The target was KWG Leptospira, a bacterial protein, and the sequence used may represent just one of its domains. The site was a broad surface of strands and loops, mixing exposed aromatic side chains with polar and charged ones, and the binder was a 72-residue miniprotein. All structures and binding outcomes here came from computation, not from measurement.

Target sequence: MGLKAQNLKTMKKILFSFLLVLAGCSLQIQEDHPWTAFYNEDSTLIGFRDRGGRTRIEPRYSSFTTARKFEQIMAVMEQNHSEQEPCYLTKSGKIVGNGNVYIFDNAPDCESEGFIRFRDKGTAKVGMYNGRGEIVIPAEYDDLTNVRNGLVVALKGAVKEYWNGDKDSGCEHFSWKGGRESLLNTKNKIIVDDFKYDANLDFFSLKISAGPVQEADRDNFPGLDGRYYAFLNYRREFQGWLKSAILSSFSREKLIEGSYREIYFWKEPDGWTSEDGRIFIEKNYEQIKNALMELTREKADYFISIDGLNPFIYNAAEFEKYFDNCGKAKEWQYPVMSLVINRRIQGESHQDQFDFLRTERGYKLISVTLQNGIFH

Starting binder: MYERERLSEEEAFLLLESLRQSGKLILKEVKESDFPKGRKRKFEPVKLNENEYLEIFIYGNYVDIFRVRKKR

The predicted pose of the binder on its target:
Amino acid sequence: MGLKAQNLKTMKKILFSFLLVLAGCSLQIQEDHPWTAFYNEDSTLIGFRDRGGRTRIEPRYSSFTTARKFEQIMAVMEQNHSEQEPCYLTKSGKIVGNGNVYIFDNAPDCESEGFIRFRDKGTAKVGMYNGRGEIVIPAEYDDLTNVRNGLVVALKGAVKEYWNGDKDSGCEHFSWKGGRESLLNTKNKIIVDDFKYDANLDFFSLKISAGPVQEADRDNFPGLDGRYYAFLNYRREFQGWLKSAILSSFSREKLIEGSYREIYFWKEPDGWTSEDGRIFIEKNYEQIKNALMELTREKADYFISIDGLNPFIYNAAEFEKYFDNCGKAKEWQYPVMSLVINRRIQGESHQDQFDFLRTERGYKLISVTLQNGIFH
Amino acid sequence: MYERERLSEEEAFLLLESLRQSGKLILKEVKESDFPKGRKRKFEPVKLNENEYLEIFIYGNYVDIFRVRKKR
Repeated sequence: MGLKAQNLKTMKKILFSFLLVLAGCSLQIQEDHPWTAFYNEDSTLIGFRDRGGRTRIEPRYSSFTTARKFEQIMAVMEQNHSEQEPCYLTKSGKIVGNGNVYIFDNAPDCESEGFIRFRDKGTAKVGMYNGRGEIVIPAEYDDLTNVRNGLVVALKGAVKEYWNGDKDSGCEHFSWKGGRESLLNTKNKIIVDDFKYDANLDFFSLKISAGPVQEADRDNFPGLDGRYYAFLNYRREFQGWLKSAILSSFSREKLIEGSYREIYFWKEPDGWTSEDGRIFIEKNYEQIKNALMELTREKADYFISIDGLNPFIYNAAEFEKYFDNCGKAKEWQYPVMSLVINRRIQGESHQDQFDFLRTERGYKLISVTLQNGIFH
Repeated sequence: MYERERLSEEEAFLLLESLRQSGKLILKEVKESDFPKGRKRKFEPVKLNENEYLEIFIYGNYVDIFRVRKKR
């Protein structure tokens, strides 16, 4: 009794201390803060530091490594190996996908929502890793989008069509022709079997319902489960907003309310600069009004492009949420709607451009380009 | 006879914006057809002088500009 009872108390203390150590390790998986890129002295190699400034990866990776924030998985390549192939590195130090890094136009893929694409070097088919380097979508597709709201668009049965017939010239610019597109989850399950890729869709606006959603700016897709998957269309959403919030009963106050706190514009000799949005609009109101009111003409000549924030213009800390871990604009969530207005003056083409950033609080005018305009 | 030089991304941006601001680059609407990278655009070559021109490609948030010039 006494020896057994004393061993039980000792075992409980050991188990408690062991459980505290295990619980401490588990509880120390706190905020998964990204590691931040830094360069060696001559700026030829990239390493990574944690939030506290401690070096976690000494500078060793070449500029092929485009990640600026390392959350879970990133593409890397070491410079000092004669037969260097790029691979994926996880936070735990695991290496996967040697020679299978998804590369488009000399840029490696970037982690999205804890996932990253890979291209099997043997088959050229595309699959997906999770942040631990485990295959979650086998390499069976011609191409995949990155993950957006847990969703992936997949292409199968397509062929490459090279621009200007330049396949053999070393210029590999191409478009996909044909094939079938489907909407997947991150477990390779087909949700919508005939899903045409459309860069205008806001995948984060998803509504799932038994019948089609009756909204003028939303597209409906019938799923294999008999439900409808409906997404906002950025172009229609923006056009509706522009008409009601800016163009209808056009005024200074509507324009100011529909604008970002600063307006960006080009000014010689310094190039891109910014000014307080109210001040900029009040100073330039008549020019801006005249340009935008061209949209209300019966034969208005304009188009809208979906772009992303330019990182060389919008590099202040307040814009960081608009860029991914590799410094690329998140145009799939925070598009810039670039309104380009064509005018013909004495036989010459003139273009005015208004950029509207889609924020979480709605569309905001953020930059203005008026050909022949001079901003003071 | 022609030498083709890829510009850095920053050089490409600055040159593109300068051309845009001076009216030497006319933007055109292109159909968004390229899966999965979103839109791809190719501009008409932009003449710089008698011996040089630019080839401009835009792929979503990636810009690729080549300076093409005659060799002497």

Each step edited the working design, meaning the best binder so far, and was compared with it. The first edit was F66Y, on a binder strand where Phe66 had no steady contact with the target. The predicted effect was neutral. Tyr66 only grazed the target's Cys171 and His173, so its added hydroxyl apparently found little to do, and the edit was set aside.

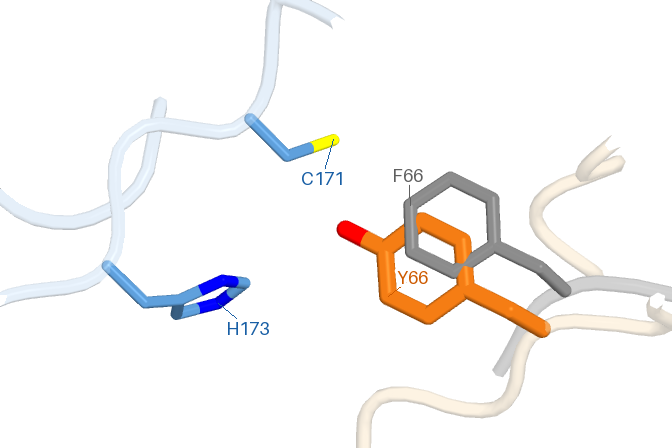
F66Y beside target Cys171 and His173, with the old side chain in gray, the new one in orange and target residues in blue. These views use one predicted model apiece and draw its polar contacts as dashes; only those that persist from model to model count as bonds in the text.

The second step paired F13I with G60Y. Phe13, on the binder's helix, lay against target Asn310, Phe312 and Ile313, while Gly60 sat in a loop without a regular partner. The pair ranked level with the working design and was not kept. Ile13 still reached Asn310 and Phe312 but lost Ile313, and Tyr60 merely brushed target Glu331. Neither seemed to add much buried surface.

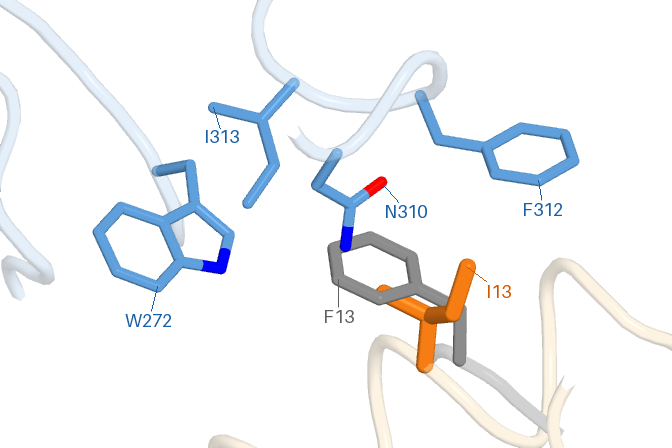
F13I with target Trp272, Asn310, Phe312 and Ile313.

The third step combined F13I, L14Y and F66Y. Of the old residues, only Phe13 touched the target consistently, in the patch around Phe312. This variant outperformed the starting binder in silico, and all three edits were carried forward. Ile13 rested on target Phe312 and Ile313, and Tyr66 made no lasting contact. Tyr14 packed against target Trp266 and Gly271 and hydrogen-bonded to Glu268. A ring tipped with a hydroxyl suits such a mixed aromatic and acidic patch, making Tyr14 the likeliest contributor, although this step alone could not separate the edits.

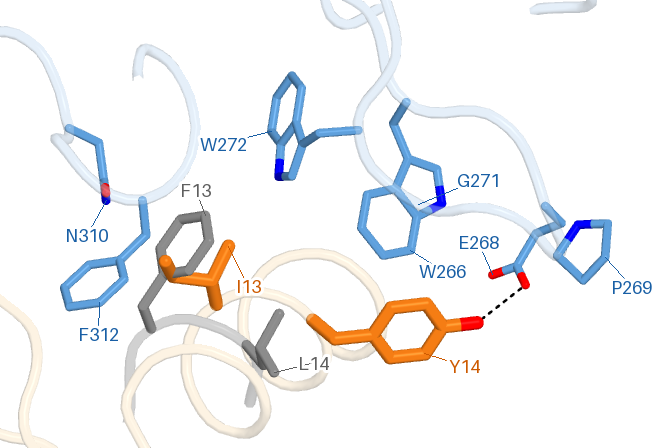
F13I and L14Y among target residues including Trp266, Glu268, Gly271 and Phe312.

Next came F35I. The binder's Phe35 projected from a loop into a pocket lined by target residues including Asp143, Thr145, Val153, Leu155, Glu181 and Tyr197. The edit was predicted to be deleterious and was discarded. Ile35 held no steady contact, and the binder's pose shifted. A short, branched side chain probably could not fill the space taken by the flat ring, even though both are hydrophobic.

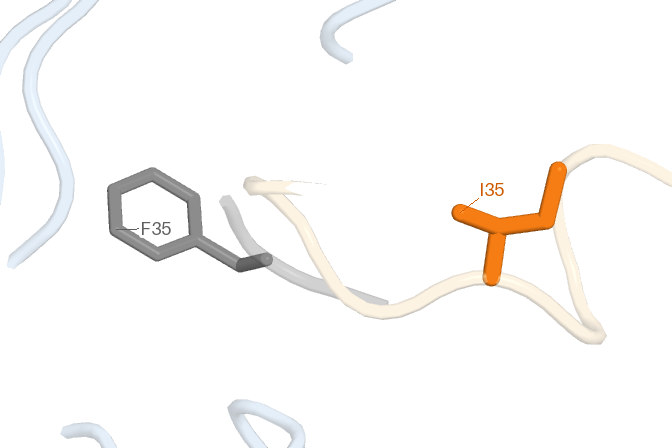
F35I, with the old binder laid onto the new pose and no target residue close enough to be drawn.

The fifth step, E9R, reversed the charge of the binder's Glu9, a helix residue that leaned on target Phe312. It ranked lower, so Glu9 stayed. Arg9 still packed on Phe312, while elsewhere binder Tyr14 lost target Gly271 and binder Phe57 gained target Trp163. These small changes did not clearly explain the result.

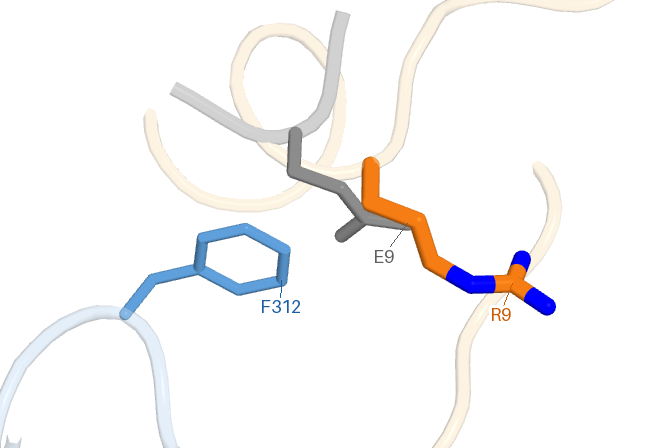
E9R next to target Phe312.

E9K then placed a different positive residue at the same Phe312 contact. By the score it was on a par with the working design, which remained unchanged. Lys9 kept the packing, and binder Tyr59 regained contact with target His173. Since lysine was tolerated, positive charge alone was unlikely to account for the arginine result.

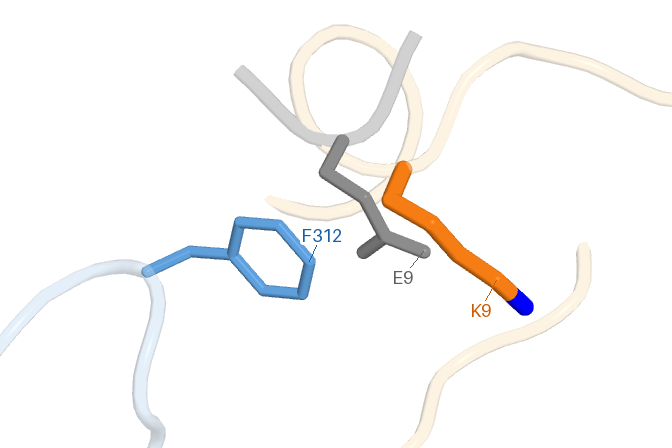
E9K next to target Phe312.

The seventh step made L27I and R41L together. The binder's Leu27, in a loop, formed a backbone hydrogen bond to target Gln351, and Arg41, on a strand, was only just within reach of target Trp163. The pair underperformed in silico and was dropped. Ile27 preserved the bond and added packing on target Phe303, while Leu41 remained marginal to Trp163. Branching near the backbone or the loss of a charge might have been costly, but the contacts settled neither possibility.

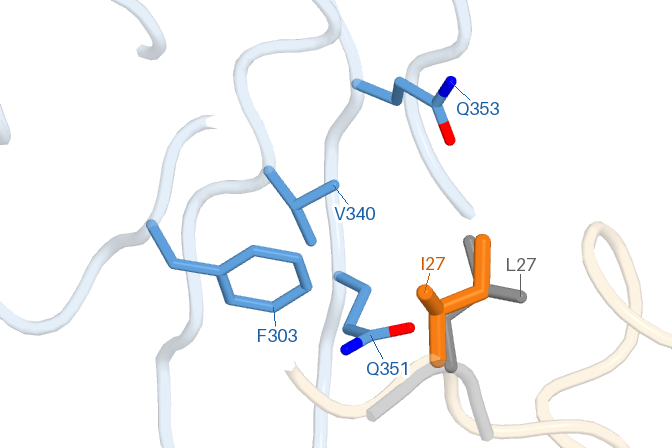
L27I with target Phe303, Val340, Gln351 and Gln353.

L27N followed, again replacing the leucine whose backbone bonded to target Gln351. Its predicted effect was negative, and Leu27 was retained. The model could not place this binder with confidence, so no new contacts could be read. A small polar amide may have been a poor match for the hydrophobic surface near target Phe303 and Val340.

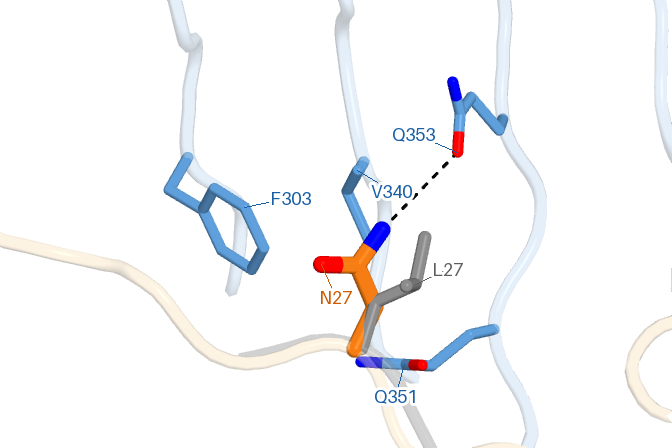
L27N with target Phe303, Val340, Gln351 and Gln353.

In the ninth step, K40R altered the binder's Lys40, a strand residue then resting against target His173. The ranking was essentially unchanged, and the edit was not adopted. Arg40 formed a salt bridge with target Asp105 in place of that packing. Exposed salt bridges compete with water, which may be why the exchange brought no clear gain.

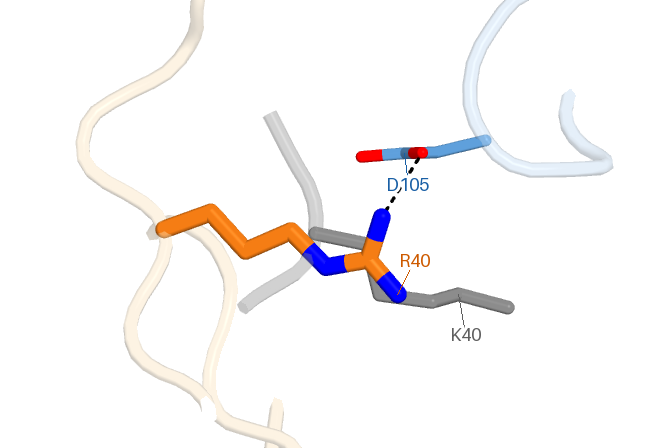
K40R near target Asp105, with the old binder laid onto the new pose.

The tenth step introduced Q21L, R39Q and R41H. On the binder, Gln21 packed from the helix onto target Trp266, Arg39 lacked a steady partner, and Arg41 skimmed target Trp163. The combination was inferior by the score and was abandoned. Leu21 touched both Trp266 and target Thr369, but Gln39 only brushed Trp163 and Ser175, and His41 barely met Trp163. Removing two positive charges or the glutamine's amide could have mattered, though no single edit could be blamed.

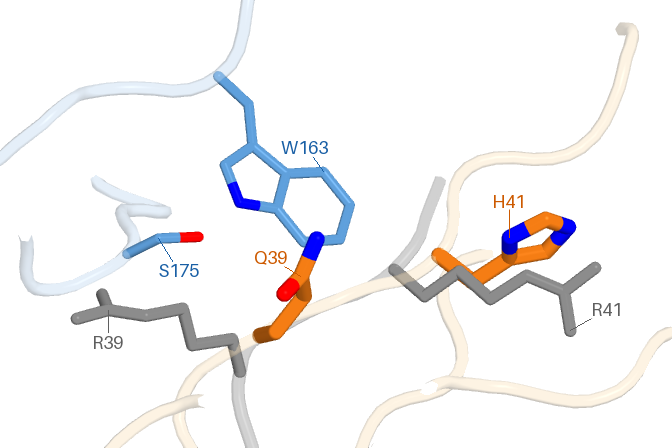
R39Q and R41H near target Trp163 and Ser175, with the old binder laid onto the new pose.

Y14L then restored the original leucine in place of the binder's Tyr14, which contacted target Trp266, Gly271 and Glu268. The variant ranked lower, and tyrosine stayed. Leu14 retained Trp266 but lost both the Gly271 packing and the hydrogen bond to Glu268. This reversal isolated one edit from the third step, and suggested that tyrosine's reach and hydroxyl offered something that hydrophobic bulk alone did not.

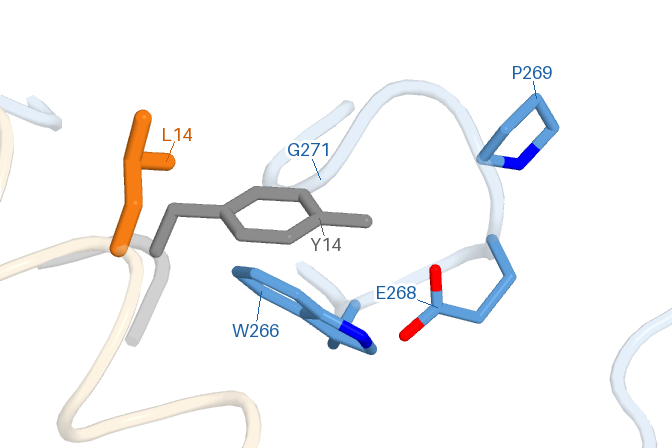
Y14L with target Trp266, Glu268, Pro269 and Gly271.

The twelfth step joined R20E to K40F. The binder's Arg20 hydrogen-bonded from the helix to target Gln353, and Lys40 lay against target His173. The predicted effect was strongly negative, and both edits were rejected. No reliable pose emerged. Reversing the charge at position 20 might have disrupted its polar contact, or a rigid ring at position 40 might have fitted poorly near target Asp105, but the two could not be disentangled.

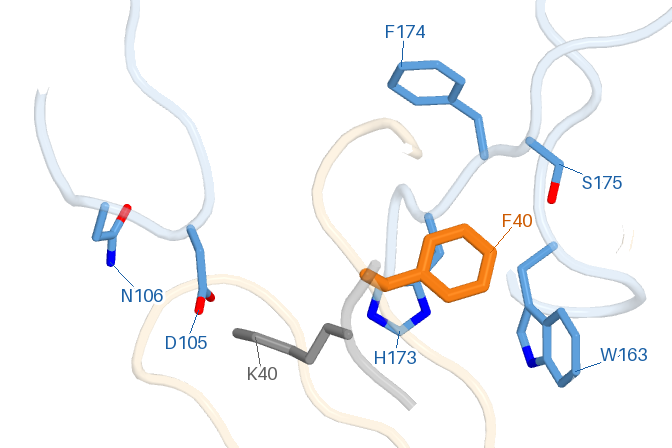
K40F among target residues including Asp105, Trp163, His173 and Phe174.

The next edit was N61Y, in a binder loop where Asn61 touched target Gly308 and hydrogen-bonded to the backbone of Leu309. It was predicted to be beneficial and entered the working design. Tyr61 spread along the target loop from Gly308 to Pro311 and reached Ala329, with hydrogen bonds to Asn310 and the Ala329 backbone. The binder's helix also gained hydrogen bonds to target Trp266, Trp272 and Leu370. The larger ring probably covered loop surface that asparagine could not, while still offering a polar group.

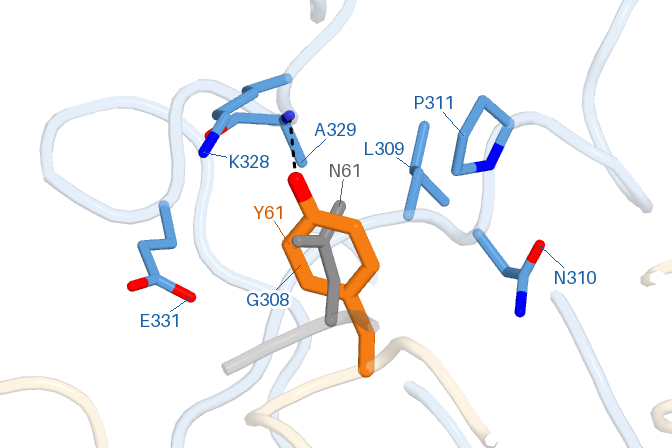
N61Y with the target loop from Gly308 to Pro311, plus Lys328, Ala329 and Glu331.

The fourteenth step was I13M. The binder's Ile13 then packed against target Trp272, Phe312 and Ile313, and its backbone bonded to Trp272. The variant underperformed by a wide margin in silico and was not kept. Met13 held only Phe312, and binder Tyr14 and Ser18 lost contacts with target Trp266 while gaining bonds to Glu268. In this setting, the flexible methionine seemed to seat the helix less well against the tryptophans.

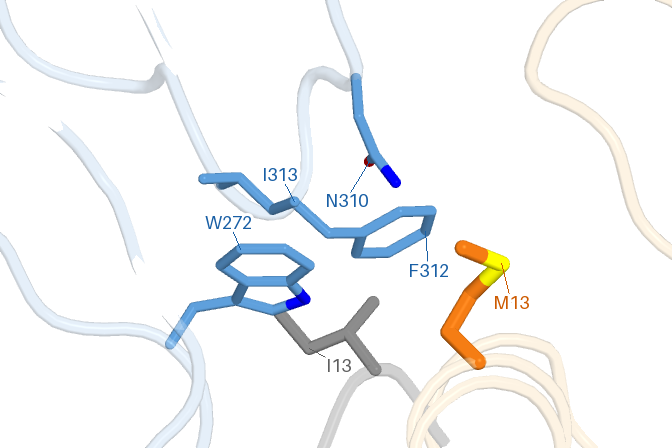
I13M with target Trp272, Asn310, Phe312 and Ile313.

E29I changed the binder's Glu29, a loop residue lying on target Phe303. It was superior by the score and was carried forward. Ile29 packed on the same ring, so the likely advantage was a hydrophobic side chain replacing a charged one against a nonpolar face. Other contacts moved too. Binder Ser18, Gln21 and Lys31 picked up target Glu268, Asn372 and Trp163, respectively, while binder Ile13 let go of Trp272.

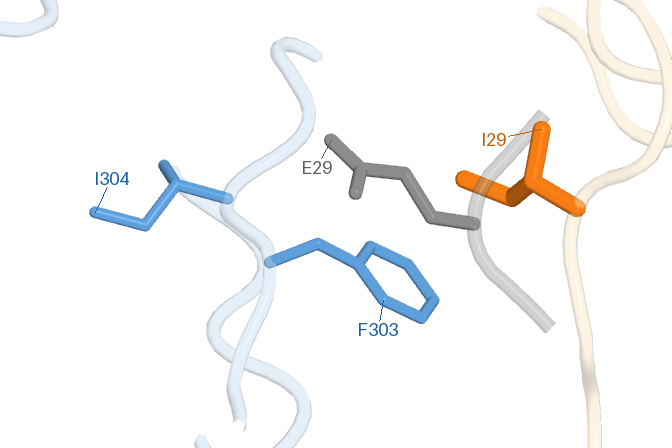
E29I beside target Phe303 and Ile304.

The sixteenth step combined I13M with E17M on the binder's helix. Ile13 by then touched only target Phe312, while Glu17 lay against target Trp266 and Trp272 and hydrogen-bonded to Thr369. The pair ranked higher, and both edits were adopted. Met13 packed on Trp272, and Met17 on both tryptophans and Thr369. Methionine's pliable, sulfur-containing chain suits aromatic rings, and replacing the glutamate may have avoided partly burying a charge. Because I13M alone had fared so poorly, its fit presumably depended on Met17, Ile29 or both. E17M was never tested alone.

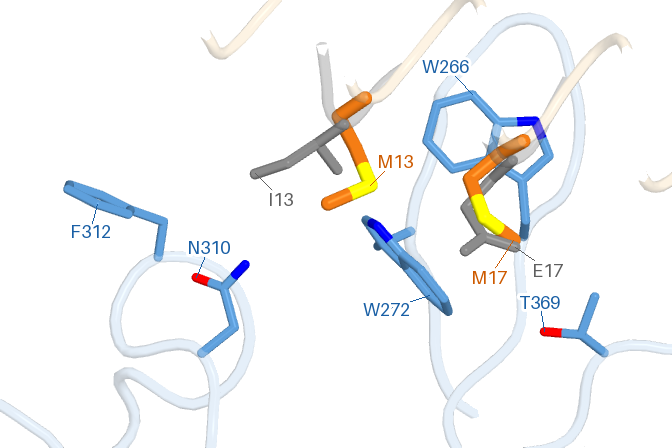
E17M and I13M with target Trp266, Trp272, Asn310, Phe312 and Thr369.

That variant was the best overall. It carried F13M, L14Y, E17M, E29I, N61Y and F66Y, ranked far higher than the starting binder, and had a confidently predicted interface.

Final binder: MYERERLSEEEAMYLLMSLRQSGKLILKIVKESDFPKGRKRKFEPVKLNENEYLEIFIYGYYVDIYRVRKKR

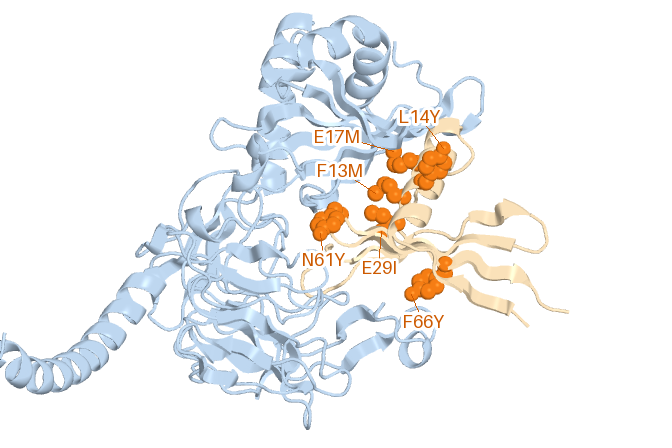
The whole final complex, with the target in pale blue, the binder in pale orange and side chains that differ from the start as orange spheres.

Taken together, the predictions favored a binder that covered the target's exposed nonpolar patches with well-fitting side chains. The clearest preferences were phenylalanine at binder position 35 for the pocket around Val153, Leu155 and Tyr197, tyrosine at 14 beside Trp266 and Glu268, tyrosine at 61 along Leu309 to Pro311, and hydrophobic isoleucine at 29 against Phe303. Methionines at 13 and 17 were favored as a pair against the target's tryptophans, whereas the value of binder Tyr66 was never established.

The predictions also favored keeping binder Leu27, with its backbone bond to target Gln351, and, less certainly, the basic residues at 20, 39, 40 and 41. In the final model, binder Arg20 bonded to target Gln353, and binder Arg39 and Arg41 formed salt bridges with target Glu331 and Asp307. Every variant that removed any of these charges ranked lower, though always alongside other edits. The choices to avoid, on these predictions, were smaller aliphatic residues at 14 or 35, asparagine at 27, arginine at 9, and methionine at 13 without the accompanying changes at 17 and 29.